Engineer: The surface to cover is on a DUF1573 domain-containing protein from a Chitinophagaceae bacterium, where a helix lies beside strands and loops. The binder is an 87-residue minibinder.

Target: MKKKYTIAIACIVFIIAACNNENKTKPQSLSELEKIAADTANFTQIQWIDSAKDFGTIKEGEVIEMKFKFKNIGTKPLFVLSVKAGCGCTSPDYSKEAIAPQQEGWVKGIFNSMNQKGMVNKNIQVTTNTSNKTISTLLFSGSVE

Starting design: GEVLKFLRKILKLVRKSSDGKFTLKELKKLEKEAKNPEAKKILKVMIKIWEKNPDLSDEARINIIMYFIILAIELYEDQQKEEQEND

Co-folded model of the target and the binder:
């Protein structure tokens, strides 16, 4: 009984910490942001393997997942620092760990087509520590019937 | 807030000047003229980014500055949201 409560408490704390940090790599103060800026020599370069997808025709209410891959073509670790969807109909996700030189990472959009009938042209905005392209726009399009 | 409005204005200015006209001189002028202490601090960091990366092209340094501005916008948006929730 006491072992059961200890495990539950640890799981609750772990879940809370994970939720608080899951989609945020942001500094929490101007001082932390200044440190990031002082390390700009640690920026790298990004190459998108795909940055636009056509999901074709789907029925309203379908949920689809679109995965966009990129490669770190520089010499320093690459971090996806934020991902922001252009609408609430898209739930973004991304590689949380550093991407080593010459390795691939991903950004994913989970699109819920409920109330989206017609032509769809949506985007996902990605921010990375990459000097050649710090802001990338991923596009997805199609039709919802 | 006033800092968020400043950040959004400066981001627009930097994006419009992607042809290389937005330079260190303009950053220093903006920093000298800034009256809001927090905006002044932010501009000083942008100047530091520029000066610490002399081997990069102007375009690359502008991209890094835009990266910093976007992170700063997110920081102040989160702080504004937290203030509303605590009030």
């Amino acid at each position: 009984m006491k072992k059961k409560y200890t495990i539950a408490i640890a799981c609750i704390v772990f879940i809370i910490a994970a939720c608080n940090n899951e989609n945020k790599t942001k500094p929490q103060s101007l001082s932390e942001l200044e440190k990031i800026a002082a390390d700009t020599a640690n920026f790298t370069q990004i190459q998108w393997i795909d940055s636009a997808k056509d999901f074709g025709t789907i029925k309203e209410g379908e949920v689809i997942e679109m995965k966009f891959k990129f490669k770190n073509i520089g010499t320093k670790p690459l971090f996806v620092l934020s991902v922001k969807a252009g609408c609430g109909c898209t739930s973004p996700d991304y590689s949380k760990e550093a991407i080593a030189p010459q390795q691939e990472g991903w950004v994913k959009g989970i699109f819920n087509s409920m109330n989206q009938k017609g032509m769809v042209n949506k985007n996902i905005q990605v921010t990375t520590n990459t000097s050649n392209k710090t802001i990338s726009t991923l596009l997805f399009s199609g039709s919802v019937e | 807030g006033e800092v968020l409005k400043f950040l959004r204005k400066i981001l627009k200015l930097v994006r419009k000047s992607s042809d290389g006209k937005f330079t260190l001189k303009e950053l220093k002028k903006l920093e000298k003229e800034a009256k809001n202490p927090e905006a002044k601090k932010i501009l000083k960091v942008m100047i530091k980014i520029w000066e610490k990366n002399p081997d990069l092209s102007d375009e690359a340094r502008i991209n890094i500055i835009m990266y910093f501005i976007i992170l700063a916008i997110e920081l102040y948006e989160d702080q504004q949201k937290e203030e509303q929730e605590n009030d």

Analyst: The structures and binding effects we discuss may be plausible, but all are computed, not measured. At the outset, the models cannot place this binder on the target with confidence.

Engineer: Tighter or looser binding after I49M, in the binder's third helix?

Analyst: Much tighter, by prediction. The binder now has a well-defined position, with M49 against target A37 and T40. Methionine is longer and more flexible than isoleucine, which may help it settle over these small side chains. This design becomes the running best.

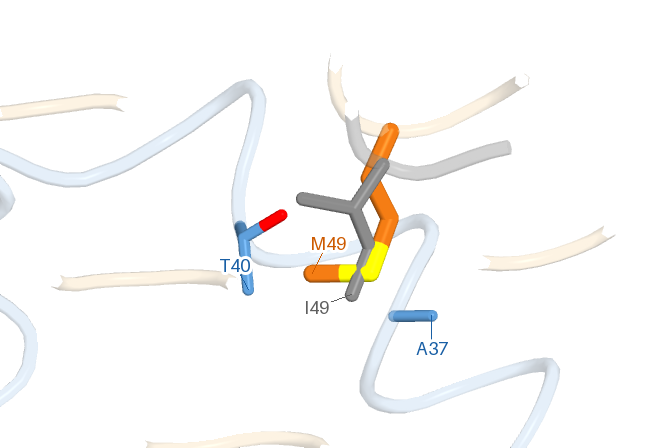
I49M near target A37 and T40, with the old side chain gray, the new one orange and target residues blue. Dashes in these pictures mark polar contacts in a single prediction; some don't hold up in repeat predictions, and the text doesn't count them.

Engineer: Summarise the binding consequence of I64R, in the fourth helix.

Analyst: Enhanced binding is predicted. I64 touches target T40, F43 and S131, whereas R64 lies along A37 and A38 and hydrogen-bonds to the A38 backbone. The binder also shifts: its R15 and S18 gain hydrogen bonds to the target's L81 backbone and K84 respectively, and its I42 meets L30. Binder K41 loses its salt bridge to E34, M49 leaves T40, and L56 leaves S131. The benefit may come from the whole rearrangement. R64 is carried forward with M49.

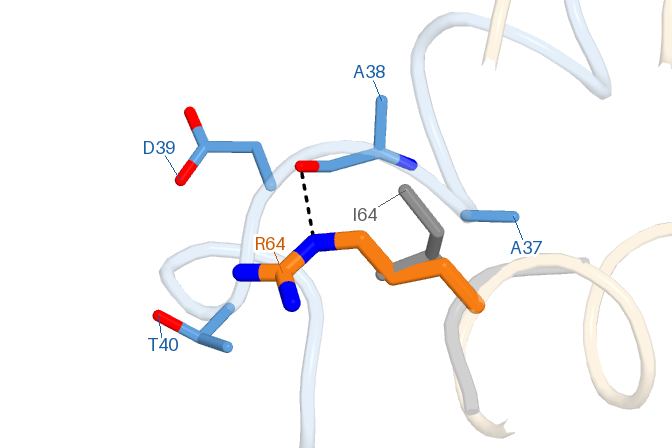
I64R with target A37, A38, D39 and T40, the old binder laid onto the new pose.

Engineer: Following R64W, how does the binder compare with the running best?

Analyst: It is predicted to bind far worse. Arginine's contacts with target A37 and A38 give way to a complex with no reliable arrangement. A rigid tryptophan probably cannot mimic the slender chain and polar tip that reach the backbone here. R64 stays.

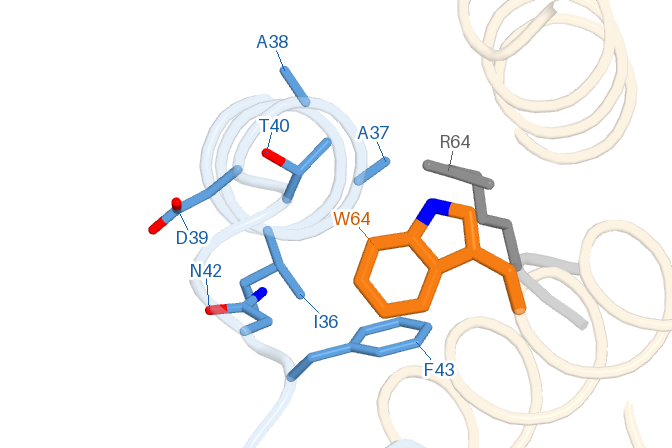
R64W near target A37, A38, T40 and F43.

Engineer: How does Y67Q, also in the fourth helix, compare in affinity?

Analyst: It falls far short of the running best in the predictions. Y67 nestles among target I36, A37, F43, F79, L81 and N129, and hydrogen-bonds to N129. With glutamine, the binder's placement becomes uncertain. An amide can form hydrogen bonds, but presumably cannot replace a broad ring in this largely hydrophobic pocket.

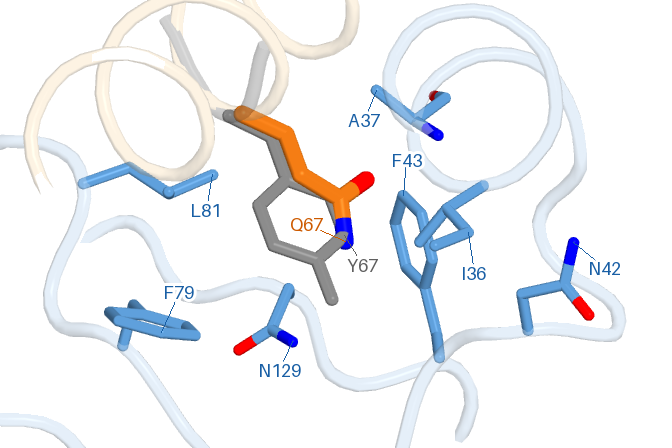
Y67Q with target I36, F43, F79, L81 and N129, the variant laid onto the earlier design's pose.

Engineer: Does L71F, a helical turn further on, make a better or a worse binder?

Analyst: A much worse one, as modelled. L71 fits against target L33, I36 and F79, while the phenylalanine design finds no dependable position. Both residues are hydrophobic, so the likely difficulty is the ring's size and shape.

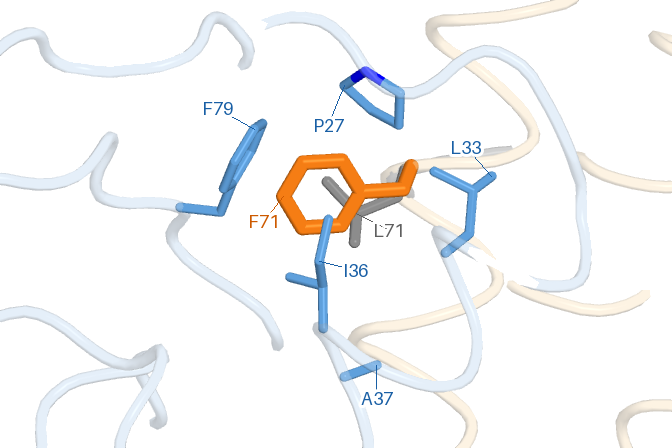
L71F with target L33, I36 and F79, the variant laid onto the earlier design's pose.

Engineer: Tighter or looser after E59K, early in the fourth helix?

Analyst: Much looser, the models suggest. E59 rests against target I135, but lysine keeps no lasting contact, and binder L71 loses F79. The charge reversal may matter, though no lost salt bridge accounts for so large an effect.

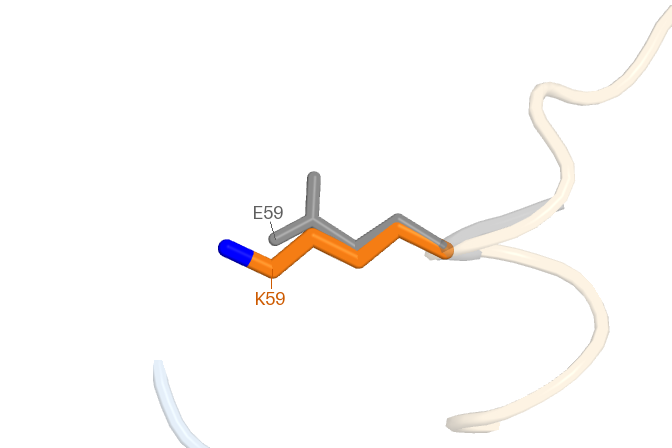
E59K, the old binder laid onto the new pose, with no target residue close enough to draw.

Engineer: What is the consequence of R15S, in the first helix?

Analyst: Reduced binding is expected. R15 hydrogen-bonds to the backbone of target L81. S15 instead bonds to K84 through its own backbone, while binder S18 loses its bond to K84. Serine seems too short to provide arginine's link to the strand.

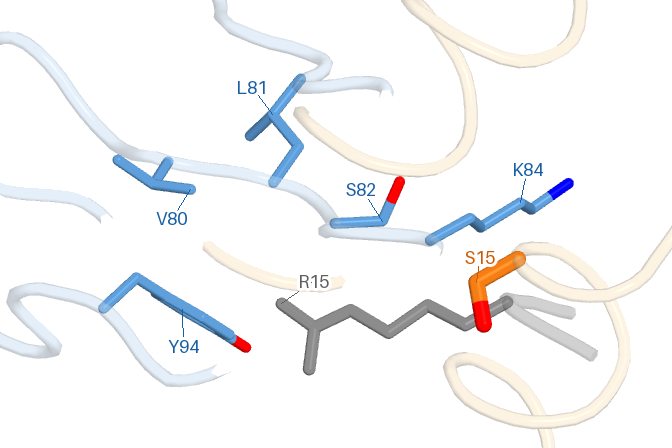
R15S near target L81, S82, K84 and Y94.

Engineer: Following Y67K, how does the binder compare?

Analyst: Its predicted binding is far worse than the running best's. The tyrosine's hold on the pocket around target F43, F79 and L81 gives way to an unresolved placement. Lysine lacks the ring and would bring a charge among hydrophobic side chains, probably at a cost.

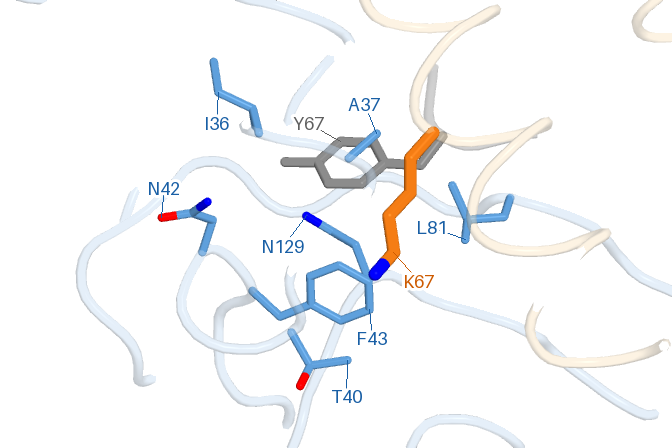
Y67K with target I36, F43, L81 and N129, the variant laid onto the earlier design's pose.

Engineer: Where does the affinity stand with M66W, next door?

Analyst: Far below the running best, computationally. M66 lies across target L81 and S82, and with tryptophan no convincing complex emerges. Methionine can bend to follow the strand, where a bulky double ring may not fit.

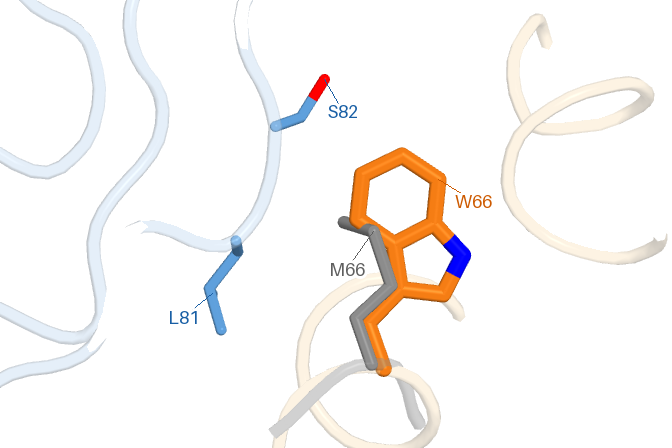
M66W beside target L81 and S82.

Engineer: Would K48R, in the third helix, give a better or a worse binder?

Analyst: A better one, by prediction. K48 only grazes target E34, whereas R48 forms a salt bridge with it. Binder N63 also gains contact with T127. The charge is unchanged, so arginine's reach and broad guanidinium group probably suit the carboxylate better. R48 joins M49 and R64 in the running best.

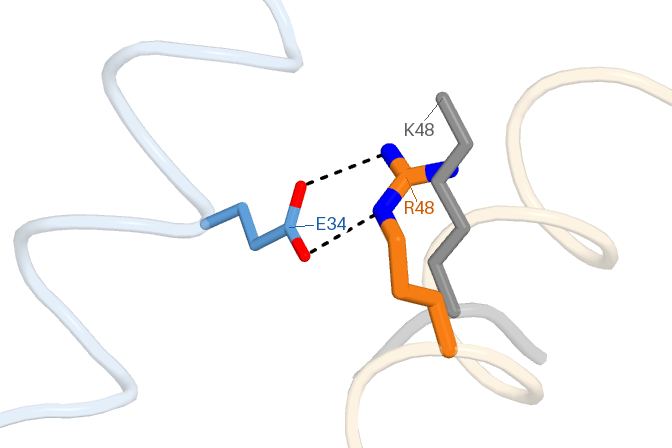
K48R beside target E34.

Engineer: Tighter or looser with Y67M?

Analyst: Much looser, as computed. Methionine keeps tyrosine's contacts with target A37, F43, L81 and N129, but loses I36, F79 and the hydrogen bond. The binder shifts, bringing its N63 to F43, R64 to A41 and L71 to A37. Meanwhile its R15 loses hydrogen bonds to L81 and Y94, and M49 leaves A37. Hydrophobicity alone appears insufficient in this pocket.

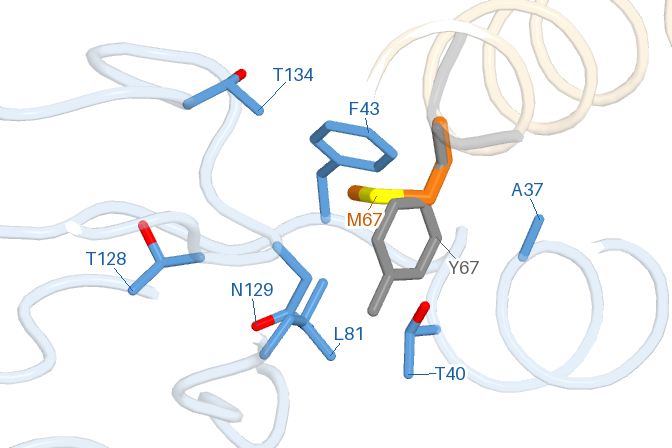
Y67M with target A37, F43, L81 and N129, the old binder laid onto the new pose.

Engineer: Summarise the effect of E74D, further along the fourth helix.

Analyst: Binding is predicted to weaken. E74 leans on target F79, while aspartate makes no consistent contact. Since both are acidic, glutamate's extra methylene probably supplies the reach to that ring.

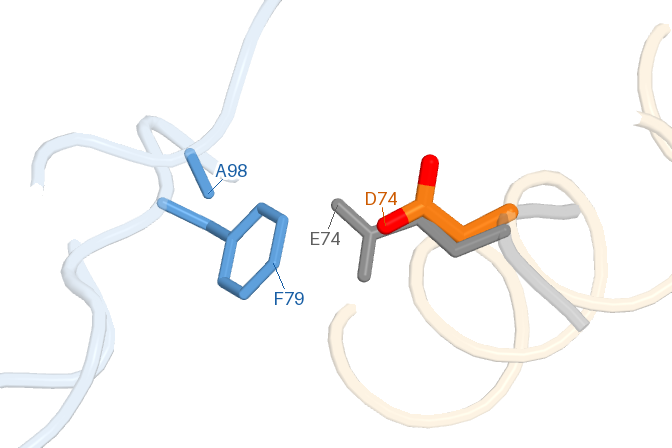
E74D near target F79 and A98.

Engineer: How does the binder compare with the running best after M49V?

Analyst: It binds far worse in the models. M49 meets target E34 and A37, and valine touches both, plus A38. Binder F68 trades E34 for A37, and R64 gains T40. These contacts do not explain the drop, though valine, like the original isoleucine, is beta-branched and may suit this helical position poorly.

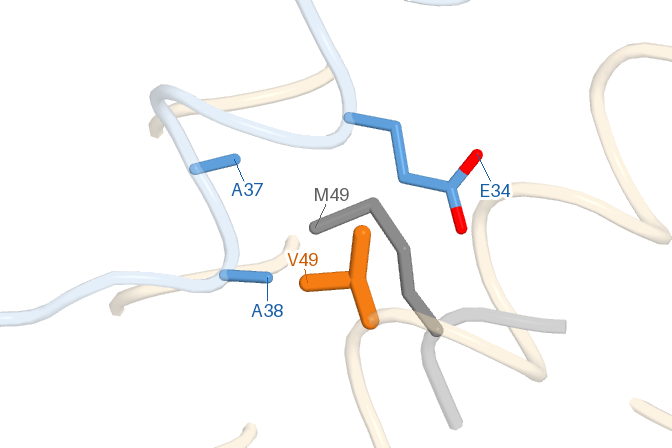
M49V with target E34, A37 and A38.

Engineer: And the affinity of Y67T?

Analyst: Predicted to fall far short. Tyrosine spans the pocket from target I36 to N129, but with threonine the binder has no settled position. Threonine has a hydroxyl too, yet is probably too short to deliver it or fill the space.

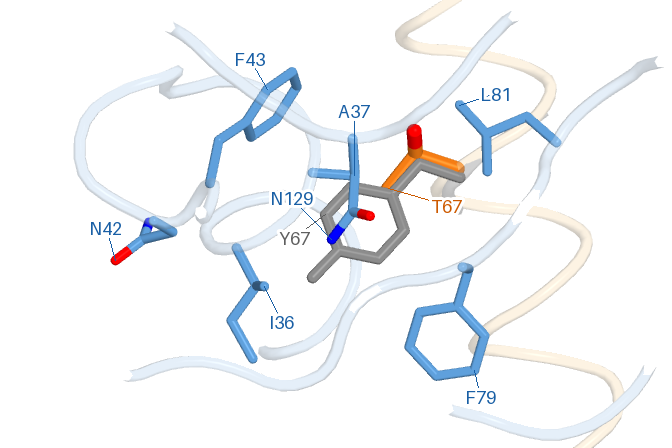
Y67T with target I36, F43, F79, L81 and N129, the variant laid onto the earlier design's pose.

Engineer: Is L75R, late in the fourth helix, better or worse?

Analyst: Neither; predicted binding stays comparable. L75 touches target Q28, S29 and L33. Arginine keeps L33 and hydrogen-bonds to the Q28 backbone, but loses S29, and binder D78 loses its salt bridge to K26. Gains and losses may cancel at this edge of the interface. The running best keeps leucine.

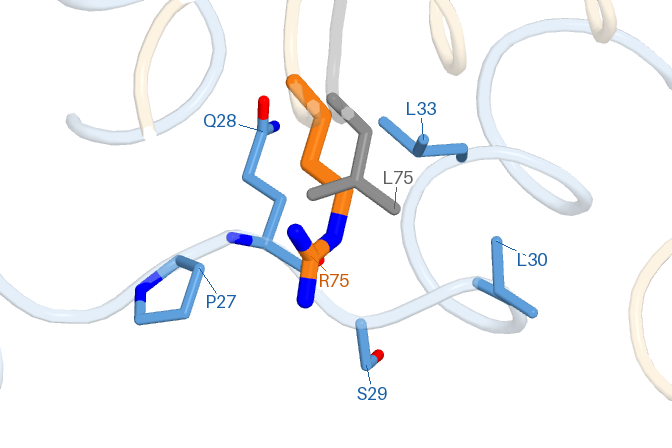
L75R near target Q28, S29 and L33.

Engineer: Tighter or looser after M66Q?

Analyst: Looser, by prediction. Glutamine only brushes target L81 and S82, where methionine sits snugly. Their lengths are similar, so a polar amide seems a poorer partner for the leucine. Together with M66W, this suggests a need for a slim, nonpolar side chain.

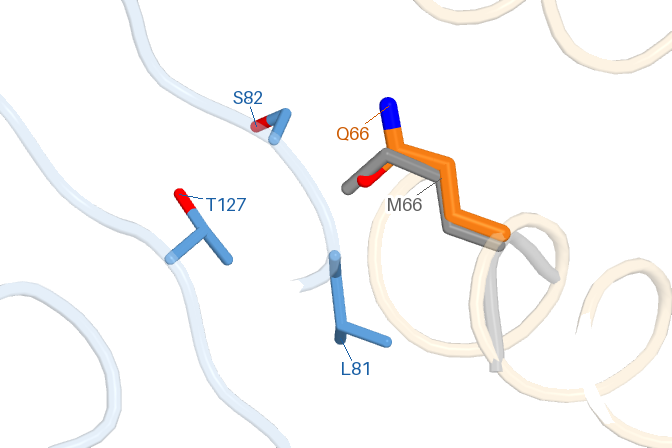
M66Q with target L81, S82 and T127.

Engineer: What does Y67S do to binding?

Analyst: It greatly reduces predicted binding, and the models no longer locate the binder reliably. Serine would leave empty most of the space that tyrosine fills between target F43, F79 and L81.

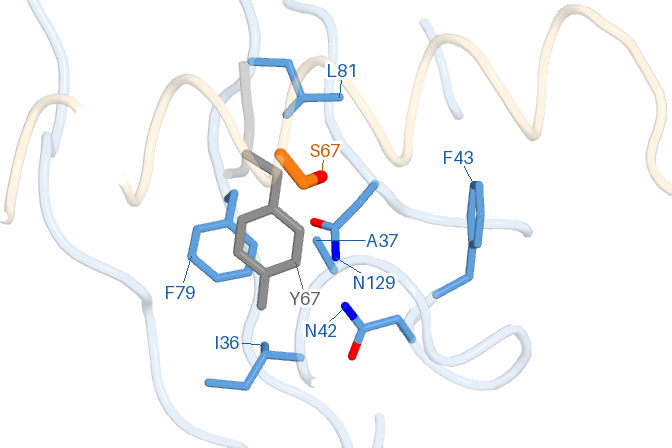
Y67S near target I36, F43, F79, L81 and N129.

Engineer: Following Y67H, how does the binder compare with the running best?

Analyst: It is expected to bind far worse. Histidine keeps target A37, F79, L81 and N129, but loses I36, F43 and the hydrogen bond. Binder E59 also leaves I135, and N63 leaves T127. A smaller, more polar ring apparently cannot match tyrosine's combination of bulk and hydroxyl reach.

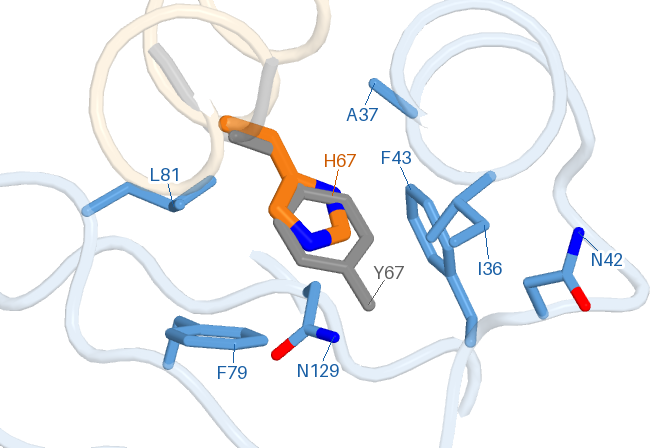
Y67H near target I36, F43, F79, L81 and N129.

Engineer: Which design is best overall?

Analyst: The one carrying I49M, I64R and K48R. Its modelled interface is confident, and its predicted binding is far better than the starting design's.

Final design: GEVLKFLRKILKLVRKSSDGKFTLKELKKLEKEAKNPEAKKILKVMIRMWEKNPDLSDEARINRIMYFIILAIELYEDQQKEEQEND

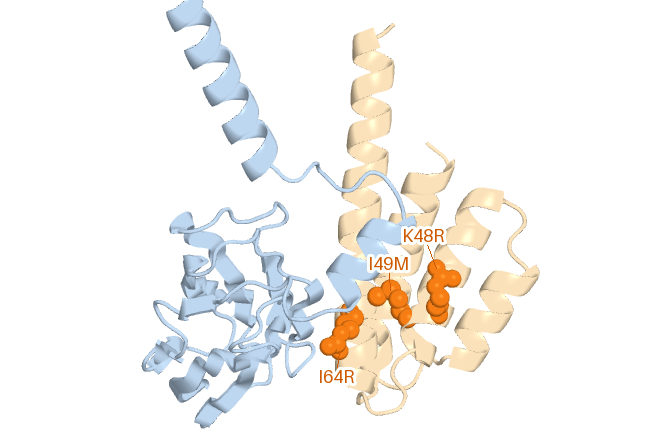
The whole final complex, with the target pale blue, the binder pale orange and the side chains that differ from the start as orange spheres.

Engineer: So what does this target want from a binder?

Analyst: The predictions favor a helix laid across the hydrophobic patch of target L33, I36, F43, F79 and L81. Binder Y67 is central, filling the pocket and bonding to N129. Around it, they favor flexible methionines at 49 and 66 and leucine at 71. Binder F68 and I70 also line the patch, though neither is varied here.

Around that core, they favor long charged side chains: binder R48 for target E34, R64 for the A38 backbone, R15 for the L81 backbone and Y94, and E59 and E74 resting on I135 and F79. Position 75 accepts leucine or arginine.

On these predictions, avoid replacing Y67 with smaller or nonaromatic residues, putting bulky rings at 64, 66 or 71, or using beta-branched residues at 49. Glutamine at 66, lysine at 59 and shorter side chains at 15 or 74 are also disfavored.